Minibinder edits against a phage tail assembly protein

The most distinctive feature of this site is a phenylalanine near the target's C-terminal end, held out on a loop where a binder can surround it. Beside it runs a strand edge with polar and greasy residues, and beyond that lies a greasy patch formed by helices and a neighboring strand. The target is a phage tail assembly protein from an unclassified Methylocystis, and the sequence used may be one domain of it. Every structure and every binding outcome on this page was computed, not measured.

Target sequence: MTTTPATSKTVPLSRPLQTHKGPLKEIVLNEPTLRAFRQYGEPFKVISTKEGQSIEHDNRALAQFAAHMSGHDEIVLDDLPAKDWYAVRAAVVEMLLGVAGENPFEI
Starting binder, 78 residues: SERVREILALMAESRRNGRRAHREYIRLIESGASPREIRRAKARVENYKKTYAVLRLFLMLAEIAAAEEAERRGGHHQ

Predicted starting complex, target first:
């Protein structure tokens, strides 16, 4: 096993998001499961060229991960203001990558 | 697995590129470069850190898939 209690991340919203269960002032994200990766695919693509490497985000897949991790329907999250979506997306990315604080490039 | 090996090669390349970017960032700080240039160099380092983290995620997923394939194939025991 086994996991200890999952780490969650709370993203405060700039204004309440209306849902059928009432207004949300925040989005709580729980750890994703392997099922999400199998169902929605990989939400990143590494682009390698002679100039170097970069990351392309798949925003559609990241929105599906956000819905999965928060327990809200995608339709509900589609109403987020852009700045709130960017905050939620950043939190999703941080949780998916799980490497806060690591610097593999220090000598 | 071939996929695992491919990802490991990409990670090695990413680490080399990231180390180069990190050294340039440090050099700019030590030489007293402008804050704008230092911020740009730091952003490049952060982009390589993200790239490396994505490759580690891909490696984890590829290793899970390889282990599952080996279990189906060999199955046994024990």
């Amino acid at each position: 096993m086994t996991t200890t209690p999952a780490t969650s991340k709370t993203v405060p919203l700039s204004r309440p998001l209306q849902t059928h269960k009432g207004p949300l002032k925040e989005i709580v994200l729980n750890e994703p499961t392997l099922r999400a990766f199998r169902q929605y695919g990989e939400p990143f693509k590494v682009i390698s060229t002679k100039e170097g490497q970069s990351i392309e985000h798949d925003n559609r897949a990241l929105a599906q991960f956000a819905a999965h991790m928060s327990g809200h329907d995608e339709i509900v999250l589609d109403d987020l203001p852009a700045k709130d979506w960017y905050a939620v997306r950043a939190a999703v990315v941080e949780m998916l990558l799980g490497v806060a604080g690591e610097n593999p490039f220090e000598i | 697995s071939e996929r695992v090996r491919e990802i490991l090669a990409l990670m090695a390349e990413s680490r080399r590129n990231g180390r180069r970017a990190h050294r340039e960032y440090i050099r700019l700080i030590e030489s007293g470069a402008s804050p704008r240039e230092i911020r740009r160099a730091k952003a490049r380092v952060e982009n390589y850190k993200k790239t490396y983290a994505v490759l580690r995620l891909f490696l984890m997923l590829a290793e899970i898939a390889a282990a599952e394939e080996a279990e189906r194939r060999g199955g046994h025991h024990q």

The loop phenylalanine is Phe105. In the starting model, the binder's Arg19 and His22 on helix 1 and Tyr48 and Lys49 on helix 2 all packed against it. Further along helix 2, Thr51 and Val54 lay on the target's strand residue Ile55, while Leu57 and Leu61 covered Phe37 on a target helix. Two salt bridges sat toward the far end: binder Arg3 with target Glu42, and binder Glu68 with target Arg38.

The first variant carried Arg19Leu, on helix 1. With this edit, the binder was predicted to bind the target about as well as before, so the starting design stayed the current lead. Arg19 had packed on target Phe105, and Leu19 did the same. The binder's Asn47 also gained a side-chain hydrogen bond to the backbone of target Gln53, and packed on Ser54. Probably the greasy part of either side chain is enough to cover the ring.

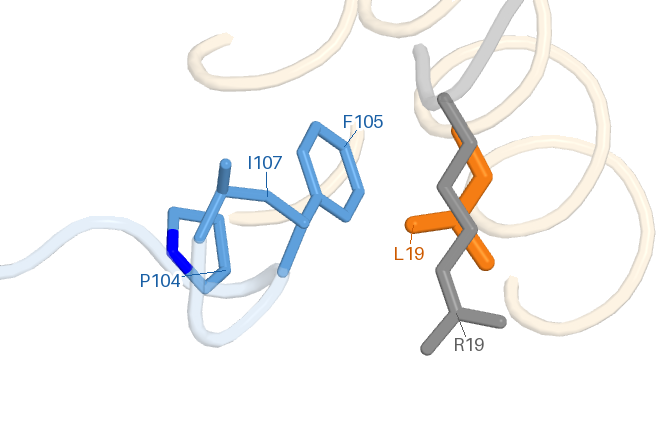
Close-up of Arg19Leu with target residues Pro104, Phe105 and Ile107; the old side chain is gray, the new one orange and the target blue. In every panel, a dashed line is a polar contact in that particular model; a bond that most other predictions lack is treated as absent in the text.

The consequence of Arg19His, tried at the same position, was predicted binding that was essentially preserved, and the current lead did not change. His19 still packed on target Phe105. Elsewhere, Asn47 again bonded to the backbone of Gln53, and the binder's Ile64 now packed on target Leu34. These additions brought no clear predicted benefit. An aromatic ring seems to serve here about as well as a long charged chain.

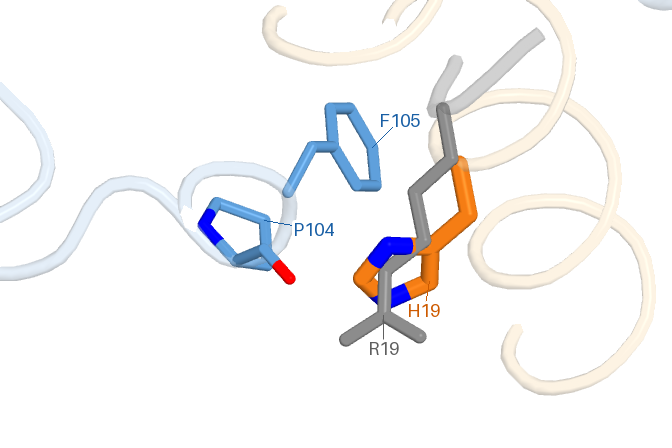
Close-up of Arg19His with target residues Pro104 and Phe105.

Mutant Leu57Trp, on helix 2, had far weaker predicted binding, and the edit was dropped. Leu57 had packed on target Phe37 and Phe44, in the greasy patch. With Trp57 the model gave no placement of the binder that could be trusted, so there are no new contacts to interpret. Tryptophan is much larger than leucine, and may simply be too big for this spot.

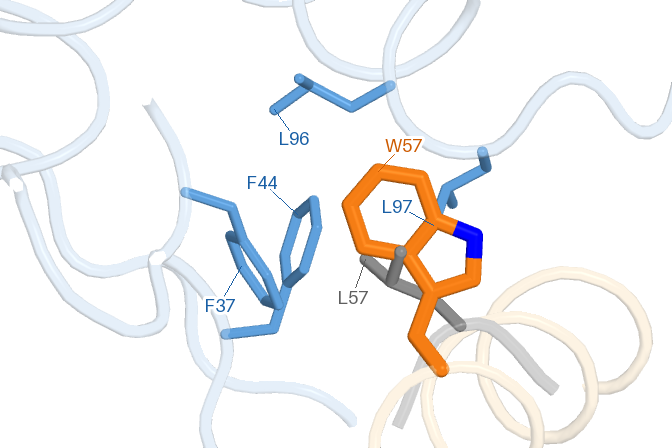
Close-up of Leu57Trp with target residues Phe37, Phe44, Leu96 and Leu97.

The binder carrying Asn17Leu, on helix 1, was predicted to outperform the current lead and replaced it. Asn17 had made only slight contact with target Gly52 and Gln53, whereas Leu17 packed on both. The backbone of the binder's Leu10 also gained a hydrogen bond to Gln53, and Asn47 bonded to the backbone of that same residue. The Asn47 bond had appeared in both Arg19 variants without a clear gain, so the new leucine packing is the likelier source of the improvement.

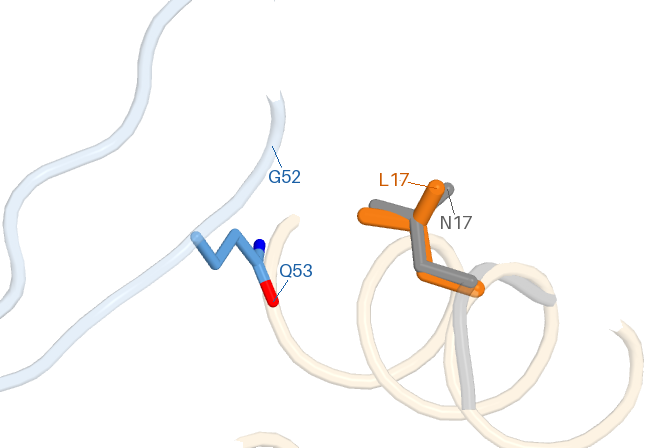
Close-up of Asn17Leu with target residues Gly52 and Gln53.

Following Ser14Asn, one helical turn before Leu17, the complex was predicted to be more stable, and this variant became the current lead. Ser14 had hydrogen-bonded to target Gln53 through both its side chain and its backbone. Asn14 kept a side-chain bond to Gln53, lost the backbone one, and packed on Phe105. The longer amide side chain probably helps by reaching the ring while still satisfying a polar neighbor.

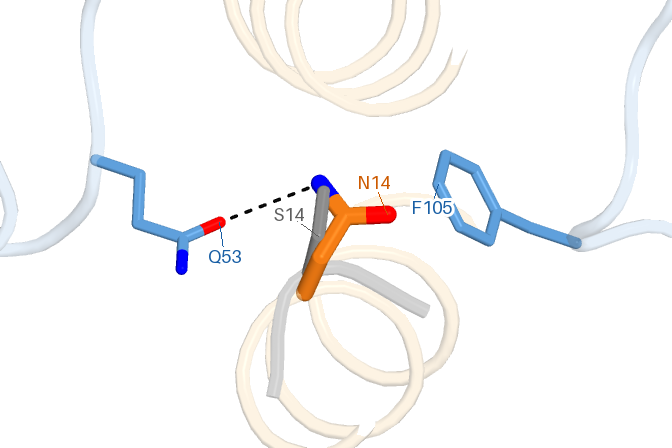
Close-up of Ser14Asn with target residues Gln53 and Phe105.

With Asn14Pro, at the position just changed, the binder was expected to bind the target far less avidly, and Asn14 was kept. Pro14 packed on Gln53 but lost both the hydrogen bond to it and the contact with Phe105. Leu17 came away from Gly52 and Gln53, and Asn47 lost its bond to the Gln53 backbone, although Lys49 gained packing on Pro104. Proline fits poorly inside a helix, which probably disturbed more than its own position.

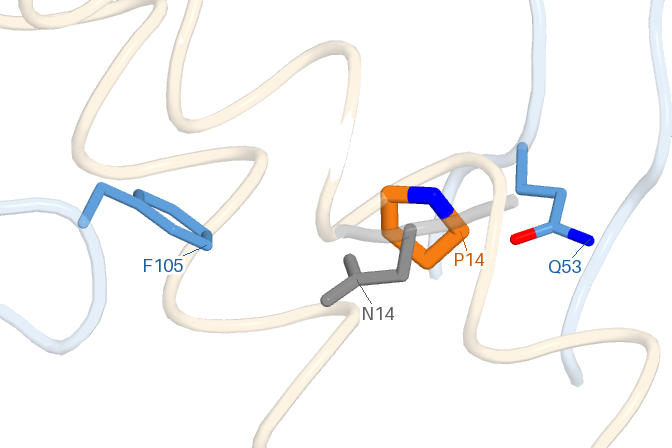
Close-up of Asn14Pro with target residues Gln53 and Phe105.

The consequence of Asn47His, on helix 2, was weaker predicted binding, and the edit was not carried forward. His47 kept the side-chain hydrogen bond to the backbone of target Gln53. Around it, Thr51 and Val54 gained packing on Val46, while Lys50 lost a hydrogen bond to His57 and Phe58 lost its packing on Val46. The bulkier ring may have shifted its neighbors, but the mixed contacts do not settle the matter.

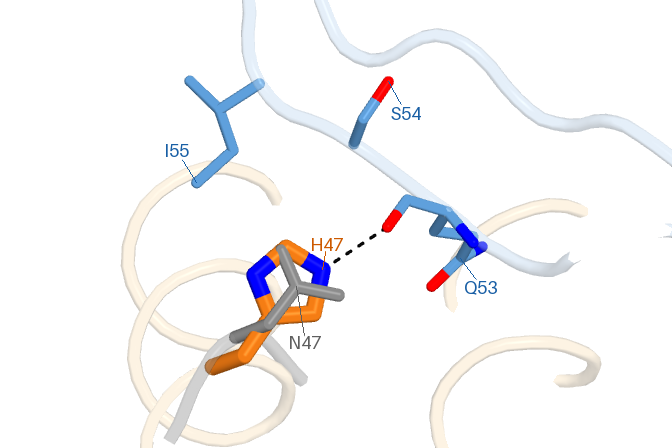
Close-up of Asn47His with target residues Gln53, Ser54 and Ile55.

Mutant Thr51Val, on helix 2, had stronger predicted binding and became the current lead. Thr51 had packed on target Gln53 and Ile55; Val51 packed on both and on Ser54 between them. The model also lost a salt bridge between the binder's Arg56 and target Glu102, yet the prediction still improved. Valine is close to threonine in size but has no hydroxyl, so it is probably better suited to lying against Ile55.

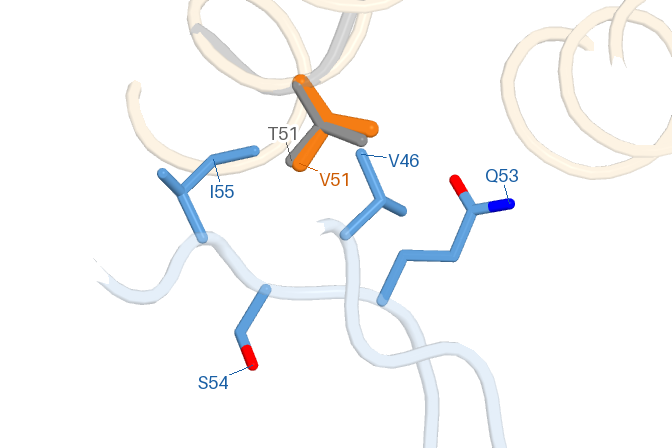
Close-up of Thr51Val with target residues Val46, Gln53, Ser54 and Ile55.

The binder carrying Leu57Glu, on helix 2, was predicted to underperform the current lead, and Leu57 stayed. Leucine had packed on target Phe37 and Phe44. Glu57 made only slight contact with Phe37 and Leu96, and the neighboring Phe58 lost its packing on Phe44. A charged side chain is a poor match for such greasy surroundings, which likely explains the loss.

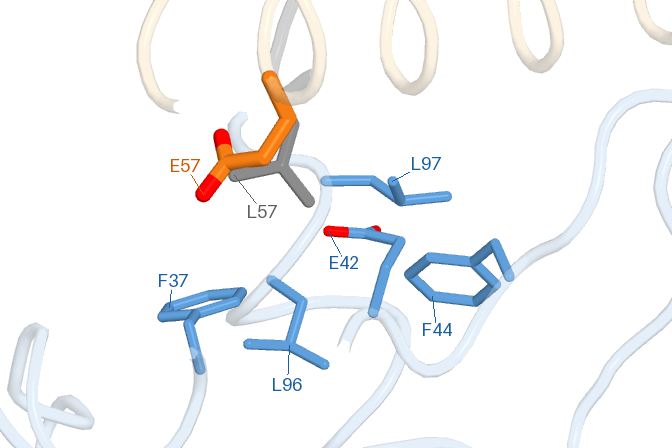
Close-up of Leu57Glu with target residues Phe37, Glu42, Phe44, Leu96 and Leu97.

Following Arg19His, now tested in the improved background, the complex was predicted to be about equally stable, and the current lead was unchanged. His19 packed on target Phe105 as arginine had, and added packing on Ile107 and a side-chain hydrogen bond to the backbone of Phe105. The contacts do not explain why these extras counted for so little.

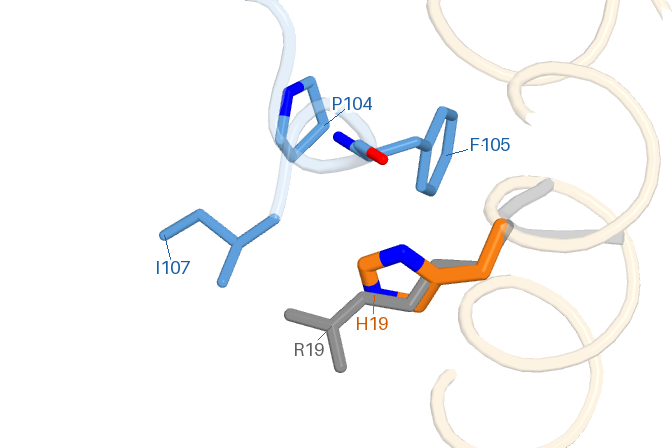
Close-up of Arg19His in the later background with target residues Pro104, Phe105 and Ile107.

With Lys50Arg, on helix 2, the binder was predicted to bind the target much as before, and Lys50 was retained. Lysine had hydrogen-bonded to target His57 and packed on Leu97. Arg50 lost both contacts and only grazed Ile55. Since the prediction hardly moved, those lysine contacts probably contribute little.

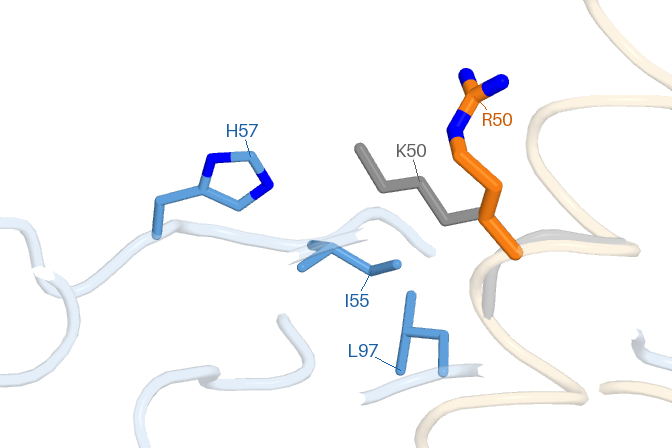
Close-up of Lys50Arg with target residues Ile55, His57 and Leu97.

The consequence of Gly18Tyr, on helix 1, was weaker predicted binding, and the glycine stayed. Gly18 had only brushed against target Phe105. Tyr18 packed on that ring and hydrogen-bonded to Asn103, while the binder's Arg15 and Tyr52 also moved onto Phe105. In exchange, Asn14, Arg19 and His22 all lost their packing there. The bulk of tyrosine probably crowded out an arrangement that already worked.

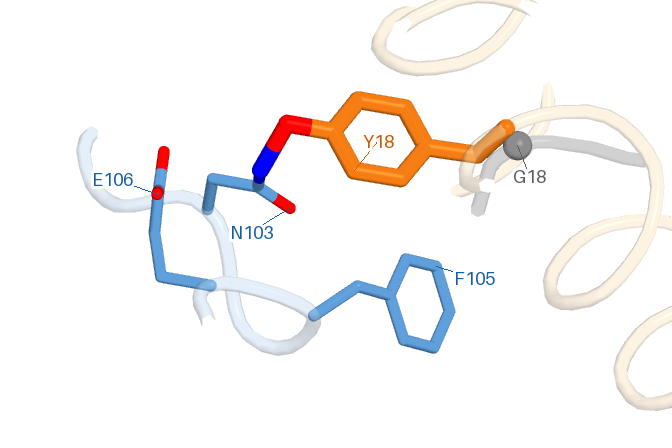
Close-up of Gly18Tyr with target residues Asn103, Phe105 and Glu106.

Mutant Ile64Phe, on helix 2, had predicted binding about equal to that of the current lead, which was kept. Ile64 had packed on target Leu34, a helix residue, and Phe64 packed on it too. Both side chains are greasy, and the extra size of phenylalanine appears to be tolerated without being useful.

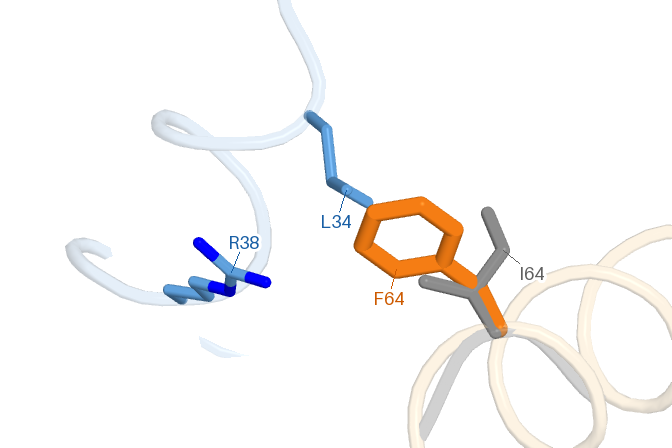
Close-up of Ile64Phe with target residues Leu34 and Arg38.

The binder carrying Leu61Glu, on helix 2, was predicted to underperform the current lead, and the edit was discarded. Glu61 still packed on target Phe37, as leucine had, but it placed a negative charge near target Glu42. The salt bridge between the binder's Arg3 and Glu42 was also lost. Repulsion between like charges is a likely part of the cost.

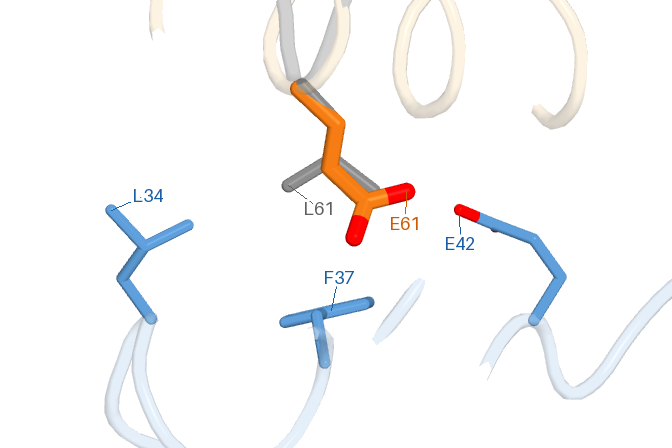
Close-up of Leu61Glu with target residues Leu34, Phe37 and Glu42.

Following Arg15Lys, on helix 1, the complex was predicted to be about as stable as before, and Arg15 was retained. Both side chains made only slight contact with target Phe105. The edit preserved the positive charge at a position with little contact to lose, which fits the flat result.

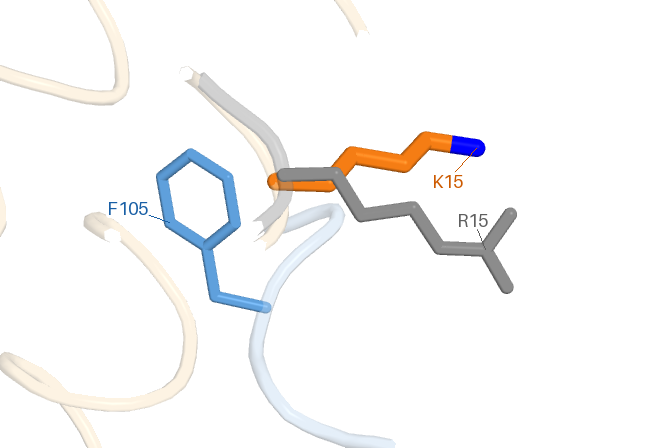
Close-up of Arg15Lys with target residue Phe105.

With Asn47Ile, on helix 2, the binder was expected to bind the target about as well as before, so Asn47 remained. Isoleucine cannot make the side-chain hydrogen bond that asparagine had made to the backbone of Gln53, and it only grazed Gln53 and Ser54. That bond therefore seems dispensable in the prediction, which agrees with Asn47His having kept it and still done worse.

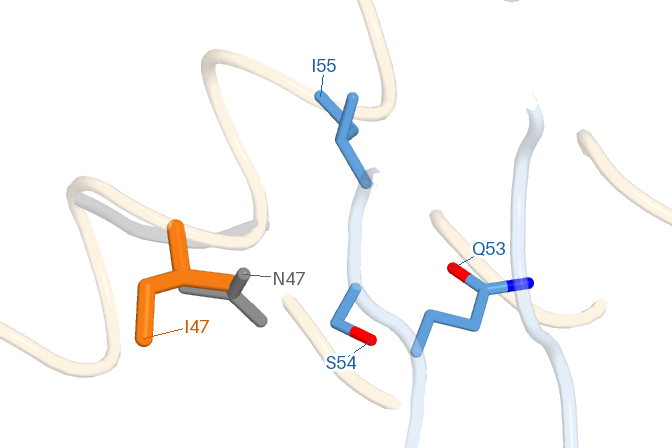
Close-up of Asn47Ile with target residues Gln53, Ser54 and Ile55.

The overall best design was the variant that combined Asn17Leu, Ser14Asn and Thr51Val, and it was predicted to bind far better than the starting binder.

Final binder: SERVREILALMAENRRLGRRAHREYIRLIESGASPREIRRAKARVENYKKVYAVLRLFLMLAEIAAAEEAERRGGHHQ

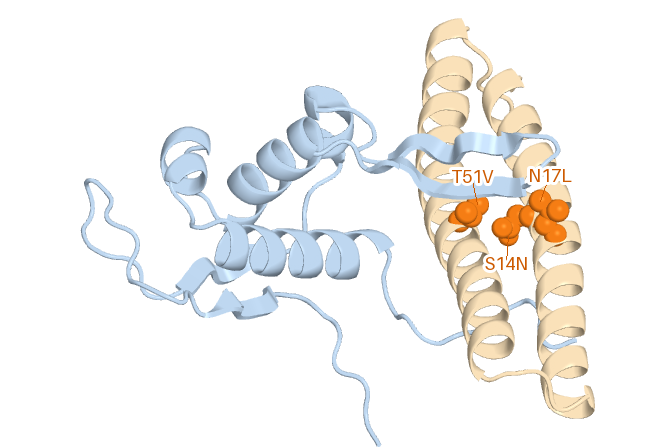
The whole final complex, with the target pale blue, the binder pale orange and the side chains that differ from the start as orange spheres.

For this target, the predictions favor a binder that covers Phe105 and the Gln53 to Ile55 strand with one face, and the greasy patch around Phe37 and Phe44 with the other. On helix 1, position 17 favors leucine over asparagine, for packing on Gly52 and Gln53. Position 14 favors asparagine, which can bond to Gln53 and touch Phe105; serine was weaker, and proline should be avoided. Position 18 is best left as glycine rather than filled with tyrosine, even though tyrosine makes contacts of its own.

On helix 2, position 51 favors valine against Ile55 and its neighbors. Position 57 wants leucine, since both tryptophan and glutamate were predicted to cost binding. Position 61 also favors leucine over glutamate, which brings a negative charge toward Glu42.

Other positions look forgiving. Position 19 accepted arginine, leucine or histidine, position 64 accepted isoleucine or phenylalanine, and conservative swaps at 15 and 50 changed little. Position 47 tolerated isoleucine but not histidine, for reasons the contacts leave open. The broader lesson is that an added contact is not a gain in itself: the predictions favored side chains that fit their surroundings without displacing neighbors that already packed well.